# Questions on a nanobody for the COQ10 START domain-containing protein

The target is the Coenzyme Q-binding protein COQ10 START domain-containing protein, from Bacteria.

Target sequence: MARTHRLHTTTWLPLPRDEVFPFFADAENLAAITPPELAFEIVTPTPIDMRPGALIEYRLGLFGVRFGWRTEITAWEPPYRFVDQQIEGPYRRWHHTHTFVEAAGPDGEPGTQMDDVVRWELPLWPLGEVAYPAVRAQLARIFGYRQRRIRELLIG

Starting nanobody sequence: EVQLVESGGGLVQPGGSLRLSCAASGGTGPIRFMGWFRQAPGKEREFVAAIRMKDGLTAYADSVKGRFTISADNSKNTAYLQMNSLKPEDTAVYYCAKRSYGGPLDWGQGTLVTVSS

Predicted structure:
């Protein structure tokens, strides 16, 4: 049985939810928050009609290898939540939930808490699990970069 | 010198209401947000409510949602906490807090709210 791994990141921004959600809901902004060495490129013509069933194709590069990734939006509940899931790509499974909650920050400031929860499985189980530590570390780096860029782009 | 002056605390019966005020003075630059925390005897200080001064965005602790309303008057650098449907569990010292752009989180001296029959 393939093993499901989980990554959870929380980002708090001093902004109303109505300003935060549209940024993440716009697929064109994905490139701006993805590390440059991945050479992220959206293939699907923009603007994309975001709704359950919407398909987004993009390409990534890692260590000189280019690959495609096709994702489906499986839930679209503005301004609260959306879910995307891999249909074609490097993982056996990739399921990413985005939630947006108005909440106080660490020192009480009003803002929005955004949570990214990723459930993912490596291909070629059980042998693919040998790569888990490296993949987990790379995902942590990607989401760390994402958090820093989000702050730079939305807060300034 | 930054000063935060709280007022409006007191003794009230369960189900009653109180209105807290906090007036800020002496700081540099515009106030980013104001709010309240509270500390009951033997407990840690906990967040109650806050308001962002420029646009009125609010946040509330789950325990007070629907019962407490925070508001502000930017021209007076003053925040207000309307506390309705008060419960004995709301008994605490209520501390005003604020942060100005570029500044630290500043605290008031606290005002006691007692909810008891």
């Amino acid at each position: 049985m393939a093993r499901t791994h989980r990554l959870h990141t929380t980002t708090w921004l001093p902004l109303p939810r109505d300003e935060v959600f549209p940024f993440f809901a716009d697929a064109e902004n994905l490139a701006a928050i993805t590390p440059p060495e991945l050479a992220f490129e959206i293939v699907t013509p923009t603007p994309i009609d975001m709704r359950p069933g919407a398909l987004i194709e993009y390409r990534l590069g890692l260590f000189g290898v280019r690959f495609g990734w096709r994702t489906e939006i499986t839930a679209w509940e503005p301004p609260y939540r959306f879910v995307d899931q891999q249909i074609e790509g490097p993982y056996r499974r990739w399921h990413h939930t985005h939630t947006f909650v108005e909440a106080a920050g660490p020192d009480g400031e009003p803002g929005t808490q955004m949570d990214d929860v990723v459930r993912w499985e490596l291909p070629l189980w059980p042998l693919g699990e040998v790569a888990y530590p490296a993949v987990r570390a790379q995902l942590a780096r990607i989401f760390g970069y994402r958090q820093r860029r989000i702050r730079e782009l939305l807060i300034g | 010198e930054v000063q935060l002056v709280e007022s409006g605390g007191g003794l009230v019966q369960p189900g009653g209401s109180l209105r807290l005020s906090c007036a800020a003075s002496g700081g540099t630059g515009p106030i980013r947000f104001m709010g309240w925390f509270r500390q009951a005897p033997g407990k840690e200080r906990e967040f109650v409510a806050a308001i962002r001064m420029k646009d009125g965005l609010t946040a509330y602790a789950d325990s007070v949602k629907g019962r407490f309303t925070i508001s502000a008057d930017n021209s007076k650098n003053t925040a207000y906490l309307q506390m309705n449907s008060l419960k004995p569990e709301d008994t605490a010292v209520y501390y005003c807090a604020k942060r100005s752009y570029g500044g630290p989180l500043d605290w008031g001296q606290g005002t006691l709210v007692t909810v008891s029959s």

Nothing here has been measured: the structures and the effects of every change are computed predictions.

## A59V + R99W

Q: Residues are counted in order along each chain. In the nanobody, A59 in CDR2 rests against the target's A103, A104 and P110, while R99 in CDR3 forms a salt bridge with the target's D107. This round makes both residues larger and nonpolar, A59V + R99W. What happens to predicted binding?

A: The pair is predicted to bind more weakly, so the parent sequence stays as it is. Neither V59 nor W99 can be placed reliably by the model, so there are no new contacts to read. One likely cost is charge: tryptophan cannot replace arginine's salt bridge to D107. The two changes came together, though, and their shares can't be separated.

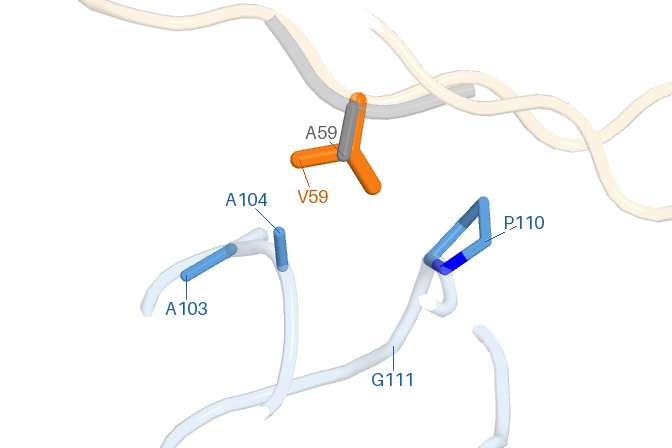
Close-up of A59V, laid onto the earlier design's pose, with the old side chain in gray, the new one in orange and the target's A103, A104, P110 and G111 in blue. Each close-up shows one of several predicted models, with close polar atoms joined by dashes; the text follows the consensus of the predictions, so the two can differ.

## D55W

Q: D55, also in CDR2, has only a slight contact with the target's P16. D55W trades a small, negatively charged side chain for a large aromatic one. Can tryptophan make more of this edge of the site?

A: It scores below the parent sequence, which is kept. W55 has no dependable position in the model, and the old contact was too slight to explain the loss. Perhaps the bulk is hard to accommodate here, but that is a guess.

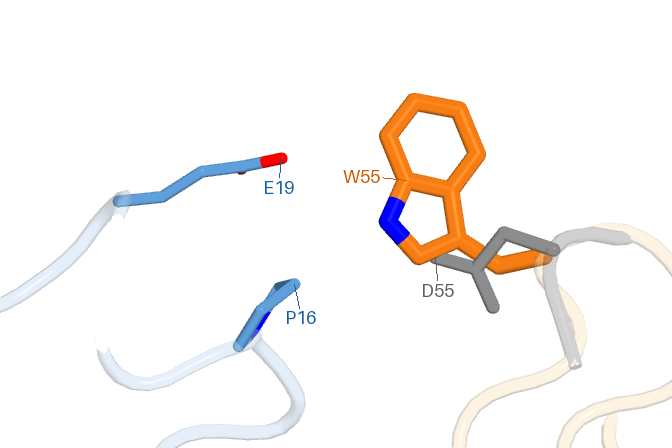
Close-up of D55W, laid onto the earlier design's pose, with the target's P16 and E19.

## L57G

Q: L57 in CDR2 sits against two target prolines, P16 and P110. L57G removes the whole side chain. How much does the leucine matter?

A: Enough to notice: the change is disfavored by the calculation, and L57 remains. G57 is not confidently placed. The probable reason is simple, since glycine has no side chain with which to cover the prolines.

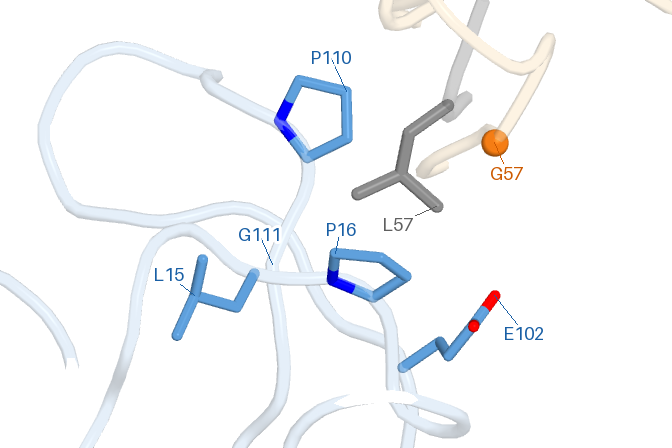
Close-up of L57G, with the target's L15, P16, E102, P110 and G111.

## R52E

Q: R52 in CDR2 uses its side chain to hydrogen-bond to the backbone of the target's P14. R52E reverses the charge at this position. Would a negative side chain serve as well?

A: The predicted effect is negative, and the parent sequence keeps R52. The model offers no trustworthy placement for E52. The target's acidic E109 lies nearby, so a second negative charge probably suits this area poorly.

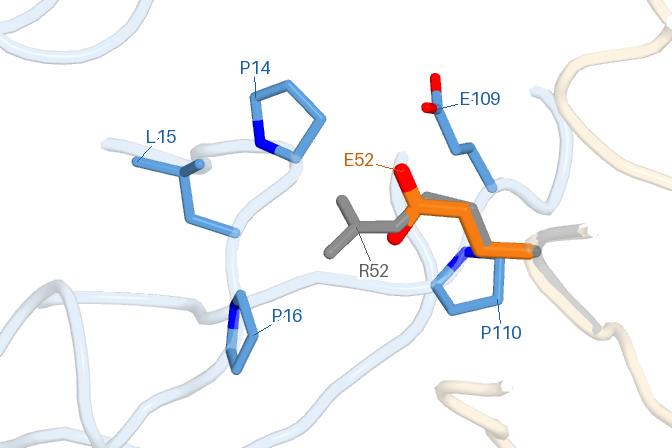
Close-up of R52E, laid onto the earlier design's pose, with the target's P14, L15, P16, E109 and P110.

## A59S

Q: Here A59 is changed alone. Its small nonpolar side chain still meets the target's A103, A104 and P110, and A59S keeps the size similar while adding a hydroxyl group. Is that a harmless swap?

A: Not according to the prediction, where it comes out behind. A59 stays. S59 has no reliable pose, but a polar group set among alanines and a proline is a plausible cost.

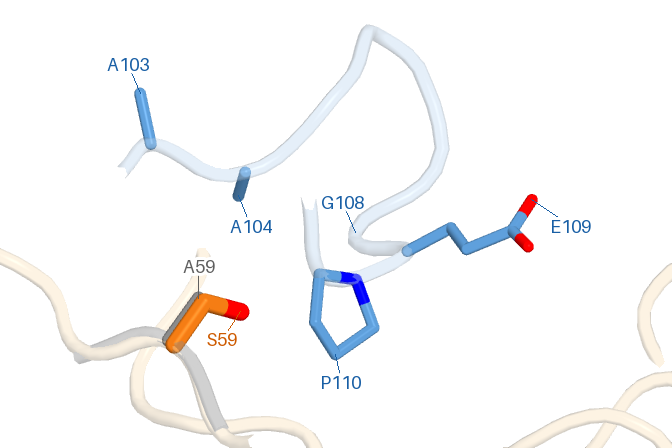
Close-up of A59S, with the target's A103, A104, G108, E109 and P110.

## L57T + T58S

Q: L57 still covers the target's P16 and P110, and its CDR2 neighbor T58 has a marginal contact with P110. This round makes L57T + T58S, giving a smaller, more polar residue at 57 and a slightly smaller one at 58. Does the site tolerate it?

A: The double change scores below the parent sequence and is not carried forward. Neither new residue is placed with confidence. Threonine offers the prolines less nonpolar surface than leucine, which may account for the drop, although T58S could also contribute.

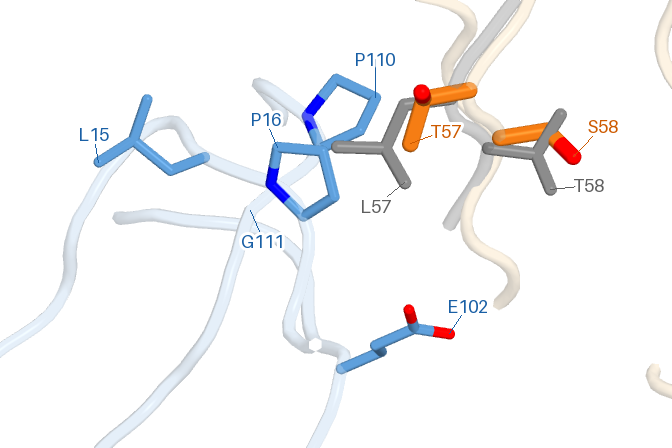
Close-up of L57T + T58S, laid onto the earlier design's pose, with the target's L15, P16, E102, P110 and G111.

## F33N

Q: F33 in CDR1 lies against four target residues: D107, G108, E109 and P110. F33N replaces this large aromatic ring with a small polar side chain. What does the interface gain or lose?

A: The change comes out ahead in the prediction, so N33 enters the parent sequence. N33 itself now meets only the target's E109. Around it, R52 picks up a salt bridge with E109 and F47 reaches A103, while R32, F47 and A59 each give up a contact. A polar side chain probably suits a stretch that includes D107 and E109 better than a greasy ring does.

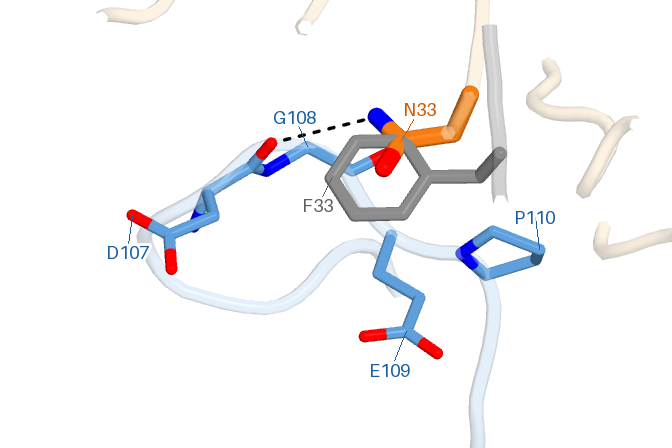
Close-up of F33N, with the target's D107, G108, E109 and P110.

## R99K

Q: With N33 in place, attention returns to CDR3, where R99 touches the target's D107 and forms a salt bridge with it. R99K keeps the positive charge on a different side chain. Does the identity of the basic residue matter?

A: It seems to. The lysine is predicted to bind more tightly, and K99 is carried forward. K99 keeps both the contact and the salt bridge with D107, and the nanobody's R32 gains a salt bridge to the same residue. Retained charge explains why nothing is lost; the added bridge from R32 may explain the gain.

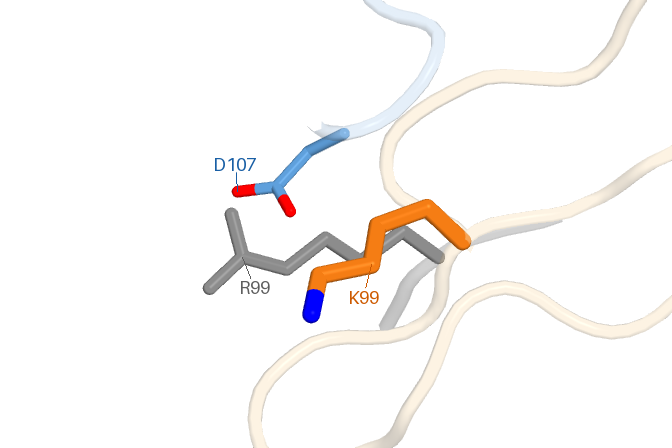
Close-up of R99K, with the target's D107.

## N33F

Q: In the current parent sequence, N33's side chain hydrogen-bonds to the backbone of the target's D107 and G108, and it also touches E109. N33F puts the original phenylalanine back, now alongside K99. Is the ring welcome in this setting?

A: The calculation places it far behind the parent sequence, and N33 stays. F33 has no dependable pose. Phenylalanine's side chain cannot form the hydrogen bonds that asparagine makes here, a likely part of the large loss.

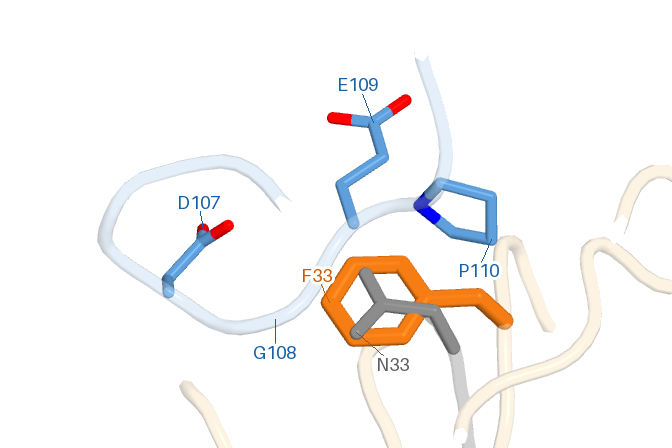
Close-up of N33F, with the target's D107, G108, E109 and P110.

## N33R

Q: The same N33, with its hydrogen bonds to the backbone of the target's D107 and G108 and its contact with E109, now becomes a long, positively charged residue. With two acids close by, does N33R pay off?

A: The predicted effect is strongly negative, and N33 is retained. The model cannot settle R33 into a reliable position. Attraction to the acids evidently doesn't rescue it in the calculation; the side chain's size may be the obstacle.

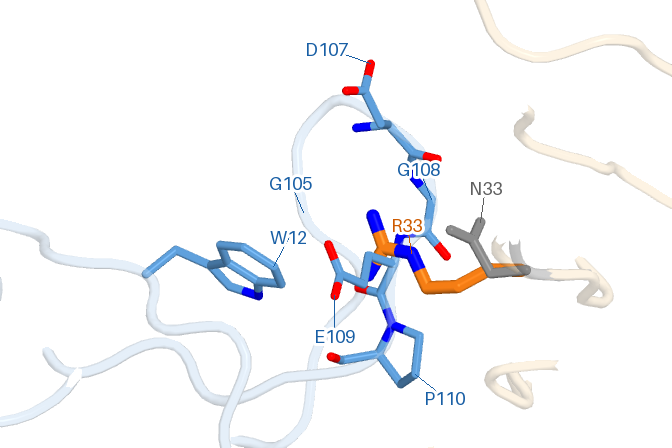
Close-up of N33R, laid onto the earlier design's pose, with the target's W12, G105, D107, G108, E109 and P110.

## L57Y + Y101D

Q: L57 is again in contact with the target's P16 and P110, whereas Y101 in CDR3 has no lasting contact with the target. This round makes L57Y + Y101D, placing an aromatic ring at 57 and an acid at 101. What is the combined effect?

A: The pair is favored by the calculation, and both changes join the parent sequence. Y57 reaches L15, P16, P110 and G111, and its side chain hydrogen-bonds to the backbone of L15. D101 still touches nothing steadily. Elsewhere, R32 loses its salt bridge with E109 and R52 its hydrogen bond to P14. The broader contact of an aromatic ring with the prolines is the likeliest source of the gain, but Y101D was never tried apart from it.

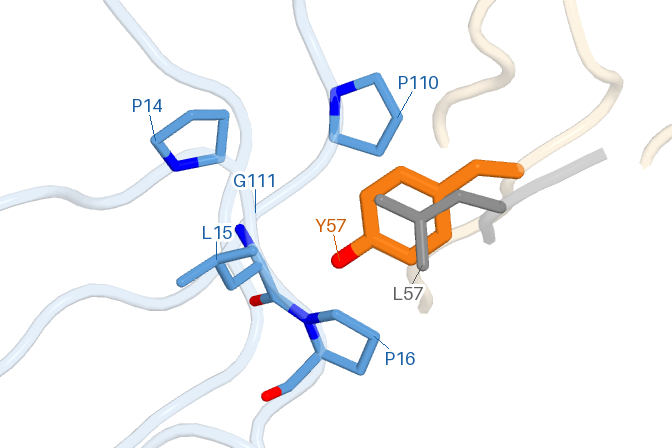
Close-up of L57Y, with the target's P14, L15, P16, P110 and G111.

## M53W

Q: M53 in CDR2 makes no lasting contact with the target. M53W installs a much larger aromatic side chain. Can it reach something new?

A: It scores level with the parent sequence, which therefore stays unchanged. W53 finds no steady contact either, and the one difference noted is that N33 no longer rests against G108. A side chain that stays clear of the target has little to offer, which fits the flat result.

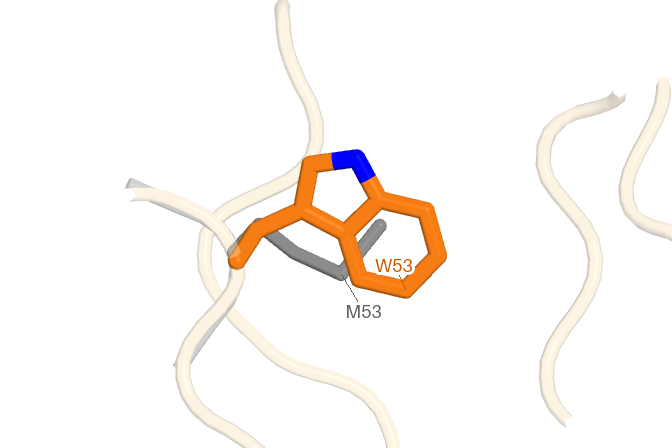
Close-up of M53W, where no target residue is near enough to be drawn.

## I51R + Y57F

Q: I51 in CDR2 only grazes the target's P110. Y57 touches L15, P16, P110 and G111, and hydrogen-bonds to the backbone of L15. I51R + Y57F brings in a positive charge at 51 and removes the hydroxyl at 57. Is the lost hydrogen bond missed?

A: Not visibly: the pair scores above the parent sequence, and R51 and F57 are both carried forward. F57 keeps all four of Y57's contacts without the hydrogen bond, and R51 still only grazes P110. In CDR3, L105 now meets D107 and G108. The ring's contacts seem to matter more than its hydroxyl, yet the pairing leaves open which change produces the gain.

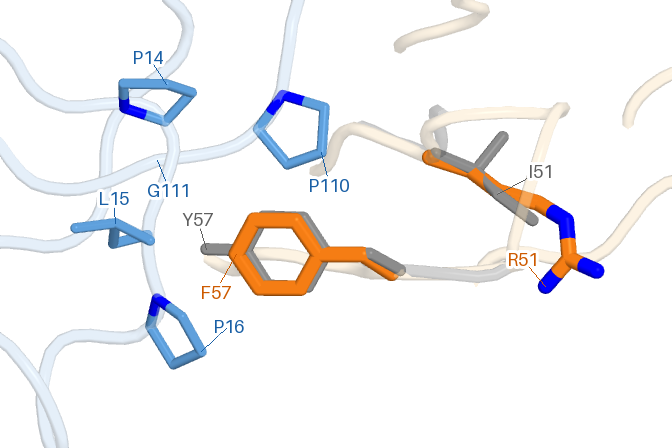
Close-up of Y57F + I51R, with the target's P14, L15, P16, P110 and G111.

## N33H + R52K

Q: N33 hydrogen-bonds to the backbone of the target's D107 and touches G108 and E109. R52 touches E109 and P110 and holds a salt bridge with E109. N33H + R52K exchanges each for a residue of related character. Are these near equivalents?

A: Together they land far behind in the prediction, and neither is kept. Oddly, H33 shows more contacts than N33, with hydrogen bonds to the backbone of D107 and G108 and touches on D107, G108, E109 and P110. K52 keeps R52's contacts, salt bridge included. The contacts don't explain this result, and nothing shows which change is to blame.

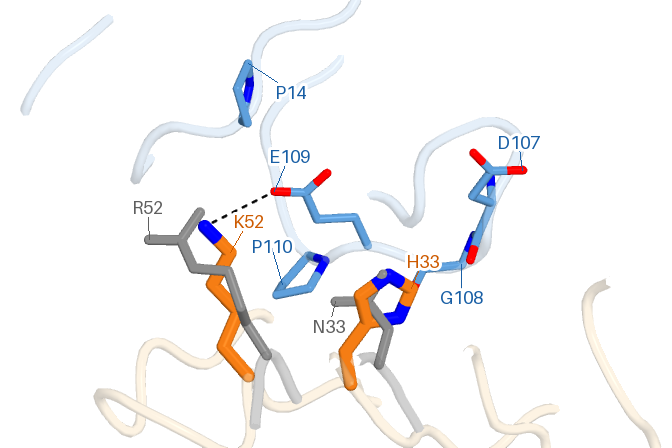
Close-up of N33H + R52K, with the target's P14, D107, G108, E109 and P110.

## N33L + L105S

Q: N33 keeps its hydrogen bond to D107's backbone and its contacts with G108 and E109, while L105 in CDR3 lies against D107 and G108. N33L + L105S makes 33 nonpolar and 105 small and polar. Does the exchange balance out?

A: No; the pair is predicted to bind much more weakly, and the parent sequence stands. Neither L33 nor S105 is placed reliably. Leucine cannot make asparagine's side-chain hydrogen bond, which probably hurts, though L105S may share the responsibility.

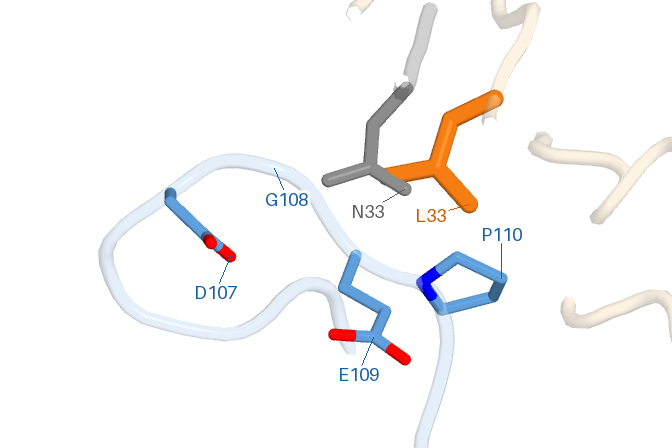
Close-up of N33L, with the target's D107, G108, E109 and P110.

## N33R, with R51 and F57 present

Q: N33R returns, this time in a parent sequence that carries K99, D101, R51 and F57. N33 still bonds to D107's backbone and touches G108 and E109. Does the new background make room for arginine?

A: It does not: the change again falls far below the parent sequence, and N33 remains. R33 has no trustworthy pose here either. As before, the long side chain is probably a poor substitute for compact, polar asparagine.

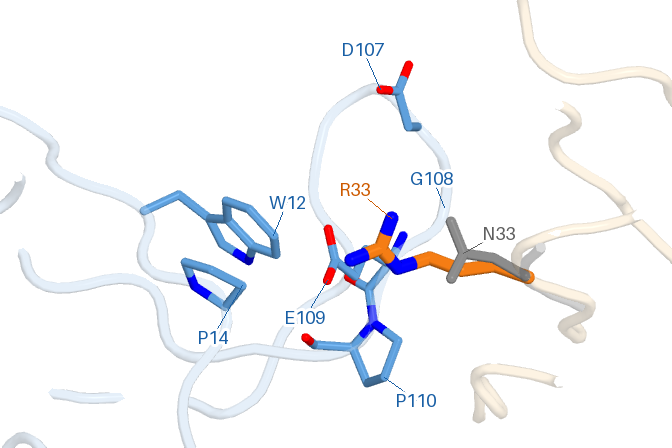
Close-up of N33R, laid onto the earlier design's pose, with the target's W12, P14, D107, G108, E109 and P110.

## The resulting sequence

The best sequence overall carries F33N, I51R, L57F, R99K and Y101D relative to the starting nanobody, and it is predicted to bind far more tightly than that start.

Final nanobody sequence: EVQLVESGGGLVQPGGSLRLSCAASGGTGPIRNMGWFRQAPGKEREFVAARRMKDGFTAYADSVKGRFTISADNSKNTAYLQMNSLKPEDTAVYYCAKKSDGGPLDWGQGTLVTVSS

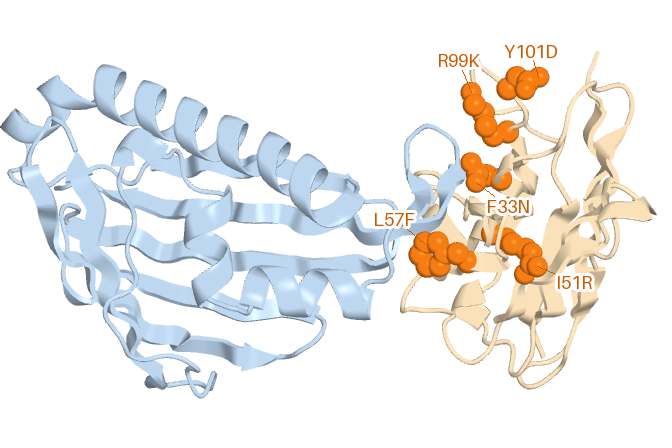
The whole final complex, with the target in pale blue, the nanobody in pale orange and the side chains that differ from the start as orange spheres.

## What this target wants from a binder

The predictions favor matching each part of the site with its own chemistry. Beside the target's D107, G108 and E109, position 33 calls for a compact polar side chain. Asparagine beats phenylalanine and arginine in single changes; histidine and leucine also fall far behind, but each came with a second change.

The acids favor positive partners. Lysine at 99 pairs with D107 and scores above arginine. At 52, arginine pairs with E109 and glutamate is disfavored; lysine there remains unresolved, having been tried only alongside N33H.

Against L15, P16, P110 and G111, position 57 appears to want a broad, nonpolar surface, best supplied by an aromatic ring. Glycine scores lower, as does threonine in a pair, while tyrosine and then phenylalanine advance, each with a companion change. Position 59, close to P110, favors small, nonpolar alanine: serine alone is behind, and valine is behind in a pair.

Other modelled contacts support the final interface without having been tested by changes of their own: F47 against E102, A103 and A104, A50 against P110, and the salt bridges from D62 to R17 and from K65 to E102. L105 touches D107 and G108, and its only replacement, serine, came with N33L.

What to avoid, on these predictions, is a bulky or nonpolar residue at 33, a negative charge at 52, and the loss of side-chain surface at 57. Added size away from the target, as at 53, brings no predicted benefit, and contact counts alone can mislead, as H33 shows.